Side-chain choices in a minibinder against a Methanothrix death-on-curing family toxin

The chemical problem at this site is that greasy and charged surfaces lie side by side. The target, a type II toxin-antitoxin system death-on-curing family toxin from Methanothrix sp., presents helices rich in nonpolar side chains, bordered by both acids and bases. A 73-residue minibinder has to cover the former while accommodating the latter. All structures here are computed, and each change in binding is a prediction rather than a measurement.

Target sequence: MDKVHAMAFDLKKGIIIIIHEDLIRRGGEVSGIRDEGTIDYILDKINGADDVFEKAAWALYMSRLHPFYDGNKRTAFVLAAMILRIYRYWIGKQDEEEIHQLLHKISNSDHECDVEDIKRWLKKKSRRWWATVQRTLYDYS

Starting binder: DEELYKKLKEFVDKGLEKFYESKKDKMKKRGISPDDSYLLAKFLFFDRFGDEVFASGNKELIKAFELLDALEF

The predicted pose of the binder on its target:
Amino acid sequence: MDKVHAMAFDLKKGIIIIIHEDLIRRGGEVSGIRDEGTIDYILDKINGADDVFEKAAWALYMSRLHPFYDGNKRTAFVLAAMILRIYRYWIGKQDEEEIHQLLHKISNSDHECDVEDIKRWLKKKSRRWWATVQRTLYDYS
Amino acid sequence: DEELYKKLKEFVDKGLEKFYESKKDKMKKRGISPDDSYLLAKFLFFDRFGDEVFASGNKELIKAFELLDALEF
């Protein structure tokens, strides 16, 4: 396990907060934590998971828990993407619209949301780093 | 092309250094280790810069950026 995986295994609350603050600054939206306890809950789930796709699924699930006043879906997406990238998985820009539509469903409290379904979707859409490089080189030619 | 990639990498390396410096004190205040802080800054910079690259609509730049992004992680 390299140092990149060490950060993903021991995710700190400060990392989530920095991600959120950066996104709010870019978007000009209202900053602030609505429920810090839900951030603690998500951290426990992410850090306790053994599987990278489960970690990323819990990151996306955070959008349903609404820890922030604004930017919950975007923060959840960026955190999940970071976790995947740290473990050398990649979601292409062409798949981001589908991810945003999934996030709408996840954050909608009228729908049941199963972390296993999110995990399955992430496994389906994610690519290994090496496969991504080969595809990019092929498309460039 | 190879020349575009080299220019892009040079630009990104300089931009990342500046972005990290602008964030490092805030990250230190929140207890994030130096190694984790650099990795977080790198990820956030690539996310932000990638959005700008894709919005440009420049196909050659987008391809060069996708390769750089894939190789940097």

Each design alters the baseline, meaning the best binder so far, and is compared with it.

1. K26R. Lys26, in the binder's first helix, rests on target Ile18 and forms a salt bridge with Glu21, close to the like charge of Arg25. Predicted binding is essentially unchanged. Arginine has the same partners, so either long, basic side chain seems to serve. The starting binder remains the baseline.

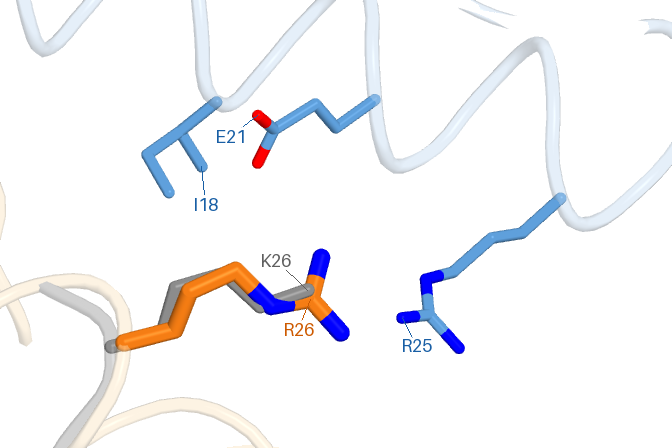
K26R beside target Ile18, Glu21 and Arg25, with the old side chain gray, the new one orange and target residues blue, as in all the close-ups. Here and below, any dashes link polar atoms that lie close in one sampled model; the text goes by what most predictions agree on, which may be fewer bonds.

2. A70N. Ala70, in the binder's third helix, touches target Val133 and makes a backbone hydrogen bond to Trp129. The predicted effect is neutral, and alanine stays. Asparagine keeps the Val133 contact but not the hydrogen bond, and its polar amide probably has little to offer this nonpolar neighbor.

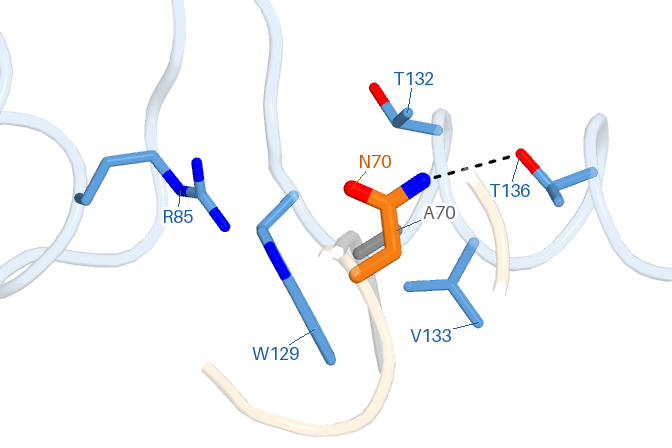
A70N with target Arg85, Trp129, Thr132, Val133 and Thr136.

3. A70L. The same alanine, with its methyl group against target Val133, becomes leucine. This is predicted to improve binding. Leu70 retains both original interactions and also reaches target Trp90, Thr132 and Thr136. It likely fills space that alanine leaves empty, enough to outweigh the loss of salt bridges from binder Asp47 and Asp51 to target Arg74. A70L enters the baseline.

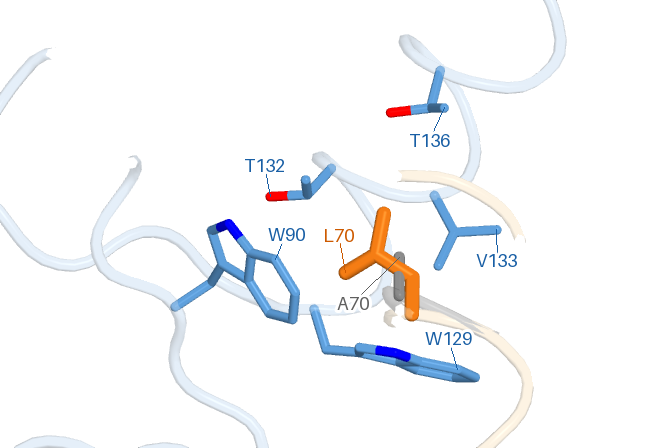
A70L among target Trp90, Trp129, Thr132, Val133 and Thr136.

4. L70F. Binder Leu70 sits against target Trp90, Thr132, Val133 and Thr136, with its backbone bonded to Trp129. The predicted effect of phenylalanine is negative. Of those partners only Val133 remains, which suggests that a broad, rigid ring cannot settle where the branched chain does. Leucine stays.

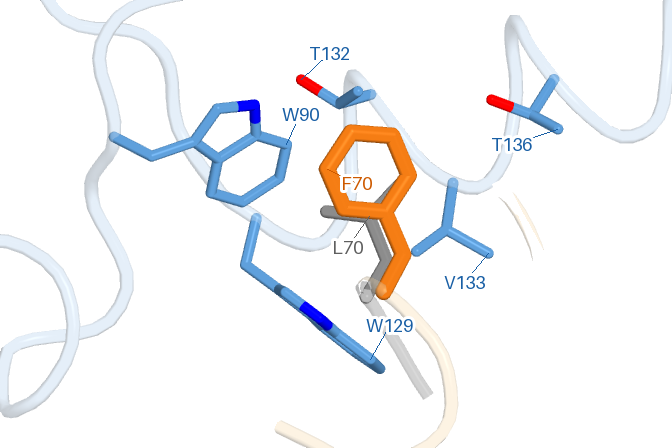
L70F among target Trp90, Trp129, Thr132, Val133 and Thr136.

5. L4T. Leu4, early in the binder's first helix, only grazes target Tyr140. The substitution is predicted to impair binding and is dropped. Threonine is just as distant, and a backbone hydrogen bond from binder Leu44 to target Arg26 disappears. The local contacts do not explain the result, though threonine may support the binder's helix less well.

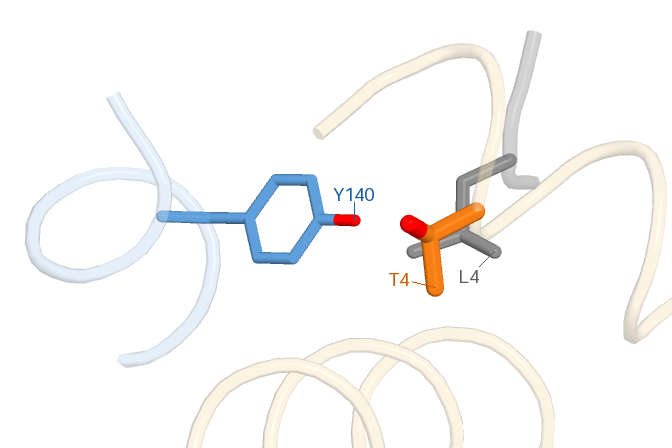
L4T near target Tyr140.

6. D35K+R48Q. In the binder's second helix, Asp35 pairs with target Lys3, while Arg48 pairs with Asp22 but lies against the similarly charged Arg26. Together they leave predicted binding about level, and neither is kept. Lys35 finds no stable partner, Gln48 hydrogen-bonds to target Arg26, and binder Asp36 and Leu39 lose their packing near the target's N-terminus. Gains and losses may cancel, but the pair does not separate them.

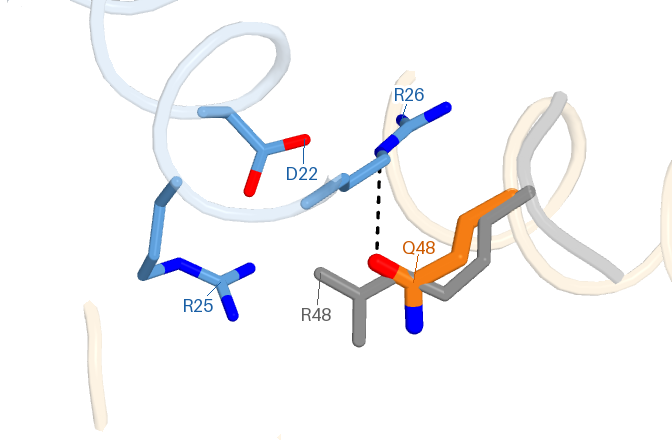
R48Q with target Asp22, Arg25 and Arg26.

7. L44Y+F54Q. Both positions belong to the binder's second helix. Leu44 lies against target Ile19 and Asp22, with a backbone hydrogen bond to Arg26, and Phe54 covers Lys93. The predicted effect is strongly negative, so both are discarded. The binder can no longer be placed reliably, leaving no new contacts to interpret. Tyrosine might crowd the interface or glutamine might remove useful packing, and neither can be blamed individually.

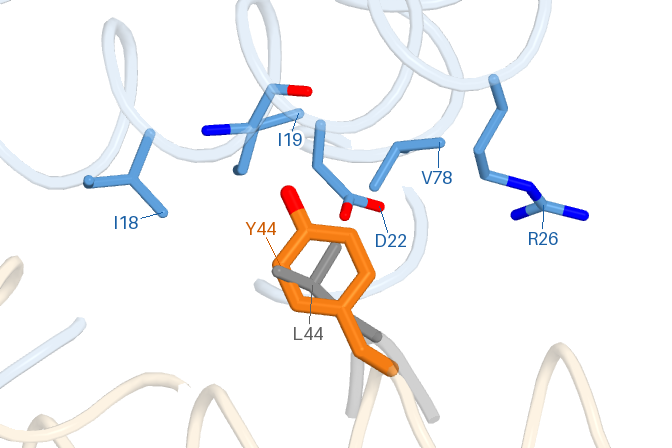
L44Y with target Ile18, Ile19, Asp22, Arg26 and Val78.

8. R30W. Arg30, in the binder's first helix, stretches across target Gly14, Ile17 and Ile18 and forms a salt bridge with Glu21. No appreciable change in binding is predicted. Tryptophan covers the same nonpolar residues without the salt bridge, so its ring apparently does about as well as arginine's chain and charge. The baseline stands.

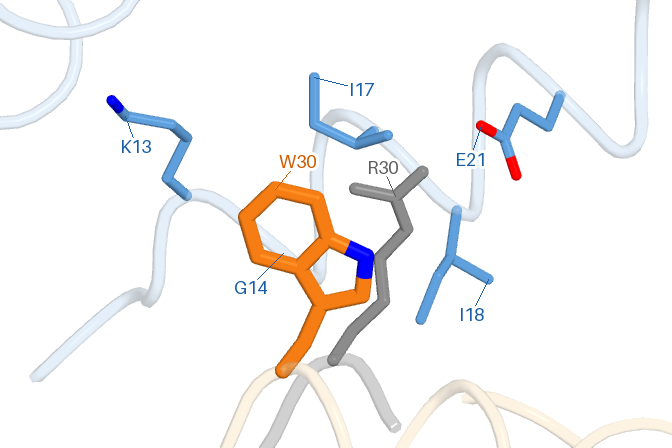
R30W with target Lys13, Gly14, Ile17, Ile18 and Glu21.

9. D1R. The binder's N-terminal Asp1 hydrogen-bonds to target Tyr140 through its backbone. The predicted effect is negligible, and the substitution is not adopted. Arginine keeps that bond, leans on Tyr140 and adds hydrogen bonds to the backbone of target Tyr140 and Ser141. Contacts between chain ends may be too mobile to contribute much.

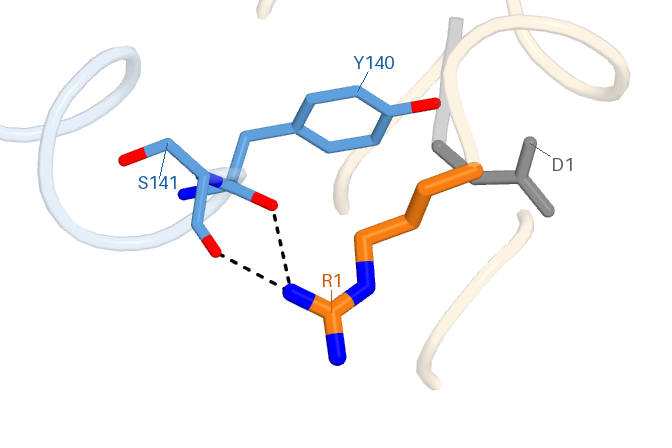
D1R beside target Tyr140 and Ser141.

10. D35S. Binder Asp35, which packs and pairs with target Lys3, is now replaced on its own. Predicted binding holds steady. Serine makes no lasting target contact, implying that this salt bridge is dispensable, perhaps because water competes for it. The baseline keeps aspartate.

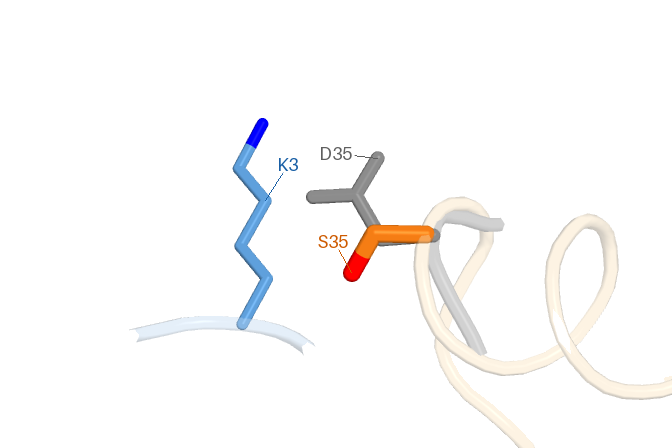
D35S near target Lys3.

11. R30E+R48Q. These substitutions remove the salt bridges from binder Arg30 to target Glu21 and from binder Arg48 to target Asp22. The predicted effect is again neutral, and neither carries forward. Glu30 still touches target Gly14 and Ile18 but sits near the like charge of Glu21, while Gln48 hydrogen-bonds to Arg26. Binder Lys23 and Ile32 gain packing on target Asp22 and Gly14, respectively, which may compensate.

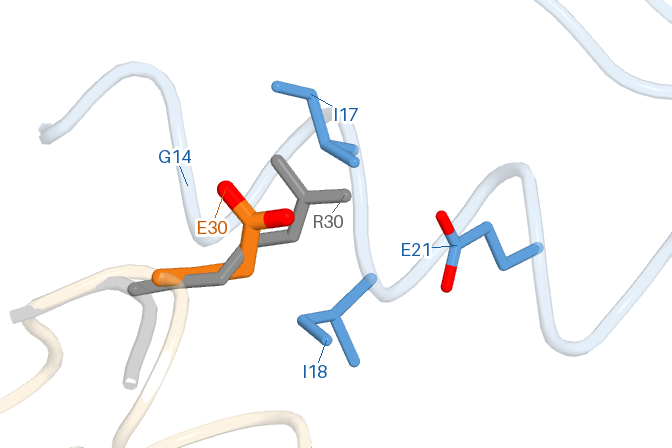
R30E with target Gly14, Ile17, Ile18 and Glu21.

12. F43Y. Phe43, in the binder's second helix, occupies a nonpolar patch formed by target Val78, Ala81 and Met82. Adding a hydroxyl is predicted to impair binding. Tyrosine keeps Met82 but trades Val78 and Ala81 for Arg85 and a hydrogen bond to the Ile86 backbone. The ring probably shifts to satisfy its hydroxyl, at a cost the new bond does not repay. Phenylalanine stays.

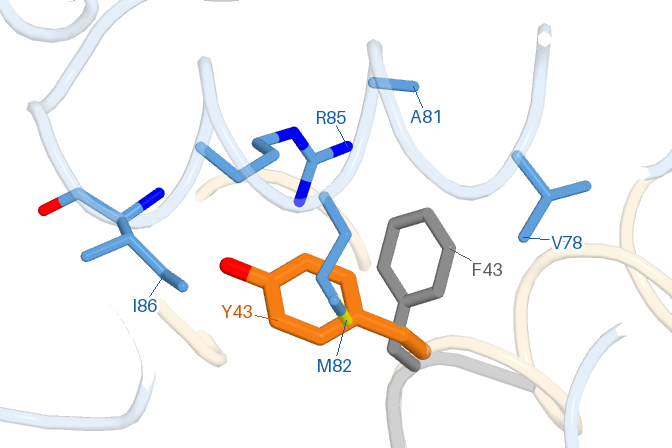
F43Y among target Val78, Ala81, Met82, Arg85 and Ile86.

13. L70Y. Tyrosine replaces binder Leu70, which lies among target Trp90, Thr132, Val133 and Thr136. The predicted effect is negative, so leucine is retained. Tyr70 merely brushes target Trp129, and binder Asp1 and Lys63 lose interactions with target Tyr140. As with phenylalanine, the ring seems to be the wrong shape for this space.

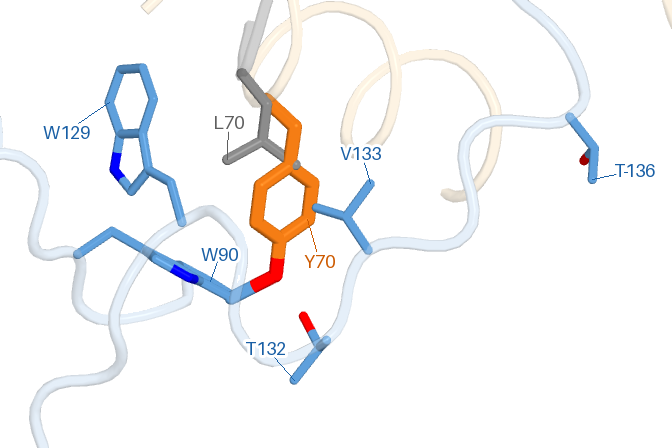
L70Y among target Trp90, Trp129, Thr132, Val133 and Thr136.

14. R30E. This time binder Arg30, with its packing on target Gly14, Ile17 and Ile18 and its bridge to Glu21, changes alone. Predicted binding hardly moves, and arginine stays. Glutamate retains Gly14 and Ile18, and binder Lys23 and Ile32 gain the same packing as in design 11. Since basic, aromatic and acidic residues perform alike here, the charge appears unimportant.

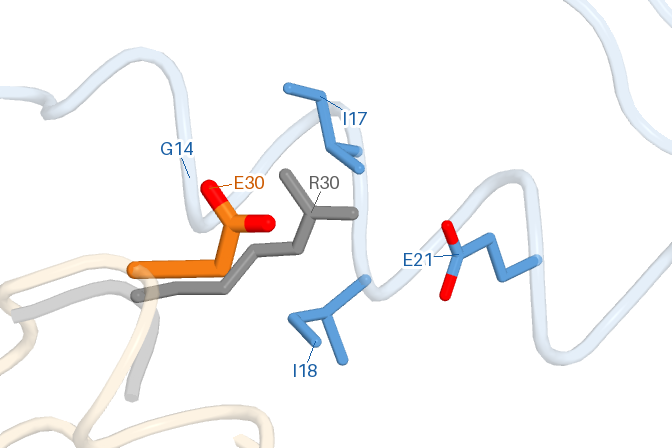
R30E with target Gly14, Ile17, Ile18 and Glu21.

15. F19Q. Phe19, in the binder's first helix, has only marginal contact with target Asp22. The substitution is predicted to make little difference and is set aside. Glutamine is equally marginal, so the position probably contributes little directly. Elsewhere, binder Lys23 settles against target Asp22 and binder Asp51 regains target Arg74, without evident benefit.

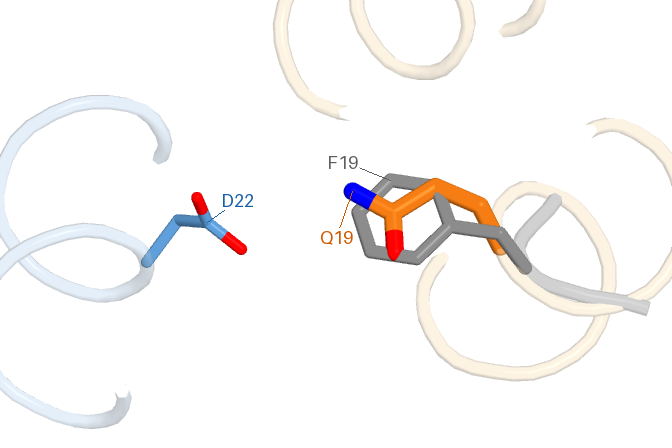
F19Q near target Asp22.

16. D1S+L39F. Binder Asp1 bonds through its backbone to target Tyr140, and Leu39, in the second helix, touches target Val4 and Met7. The predicted effect is positive, and both join the baseline. Ser1 preserves the backbone bond, while Phe39 extends its packing to target Met82 and Ile86. That wider nonpolar coverage is a plausible explanation, but neither substitution is tested alone, so the credit belongs to the pair.

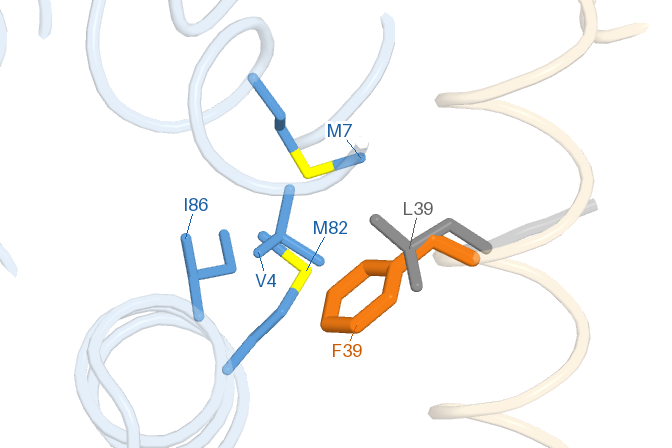
L39F among target Val4, Met7, Met82 and Ile86.

17. R48E. Binder Arg48 forms a salt bridge with target Asp22 while pressing against the positively charged Arg26. Reversing its charge is predicted to improve binding. Glu48 bridges to target Arg25 and Arg26, although it sits near Asp22 and binder Asp51 loses its own bridge to Arg26. The basic pair apparently matters more than the neighboring acid. Glutamine brought no gain in either combination, which hints that the negative charge itself helps. R48E is carried forward.

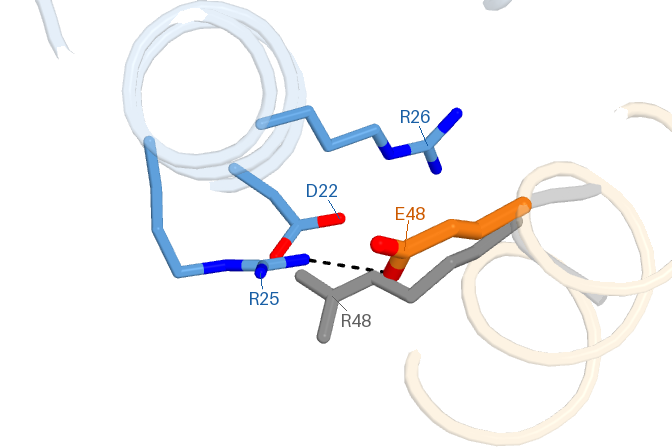
R48E with target Asp22, Arg25 and Arg26.

18. K26E. Binder Lys26 still rests on target Ile18 and pairs with Glu21. The predicted effect of this charge reversal is neutral, so lysine remains. Glu26 gives up both interactions and lies near the like charge of Glu21, while binder Asp36 and Phe39 pick up contacts with target His5. Those may offset the loss, or position 26 may simply matter little.

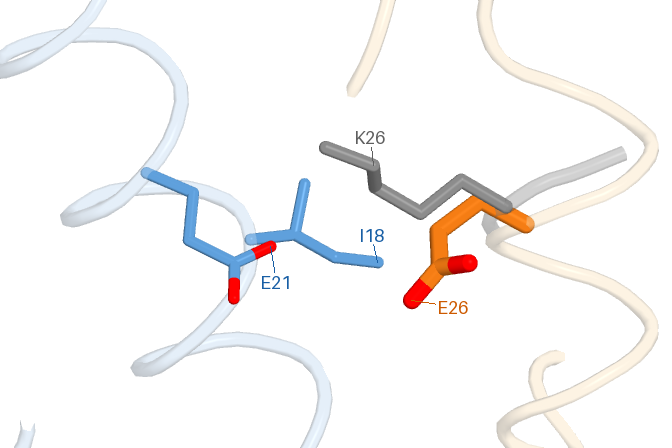
K26E beside target Ile18 and Glu21.

The best binder overall is design 17, carrying D1S+L39F+R48E+A70L. It is predicted to bind far better than the starting binder, and its interface is modelled with confidence.

Final binder: SEELYKKLKEFVDKGLEKFYESKKDKMKKRGISPDDSYFLAKFLFFDEFGDEVFASGNKELIKAFELLDLLEF

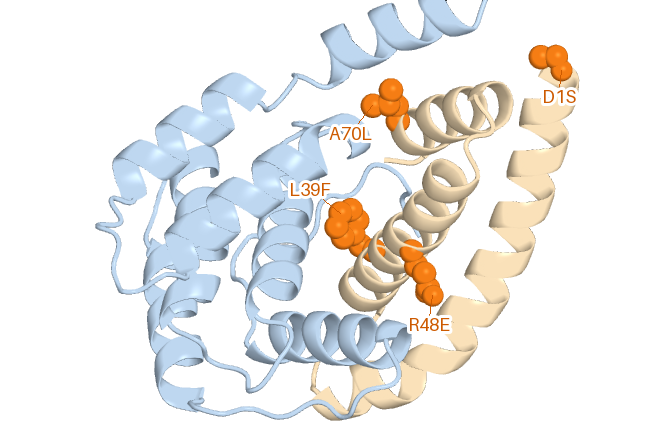
The final complex, with the target pale blue, the binder pale orange and the side chains that differ from the start shown as orange spheres.

The predictions favor well-fitted nonpolar side chains on the binder's second and third helices. Position 70 does best with leucine against target Trp90, Thr132, Val133 and Thr136, where alanine and asparagine offer less and phenylalanine and tyrosine fit poorly. Position 43 prefers phenylalanine to tyrosine on target Val78, Ala81 and Met82. Phenylalanine at 39, reaching target Met82 and Ile86, is favored in combination with binder Ser1. Binder Leu40 and Leu44 cover the target's isoleucine-rich helix, and Leu67 meets target Thr136, Leu137 and Tyr140, although none of these is tested singly.

For charge, the clearest predicted preference is glutamate at binder position 48, facing target Arg25 and Arg26. Binder positions 1, 19, 26, 30 and 35 tolerate the alternatives tried, so an extra polar contact there is no assurance of a gain. The predictions argue against threonine in place of binder Leu4, the L44Y+F54Q combination, a hydroxyl on the ring at 43, and phenylalanine or tyrosine at 70.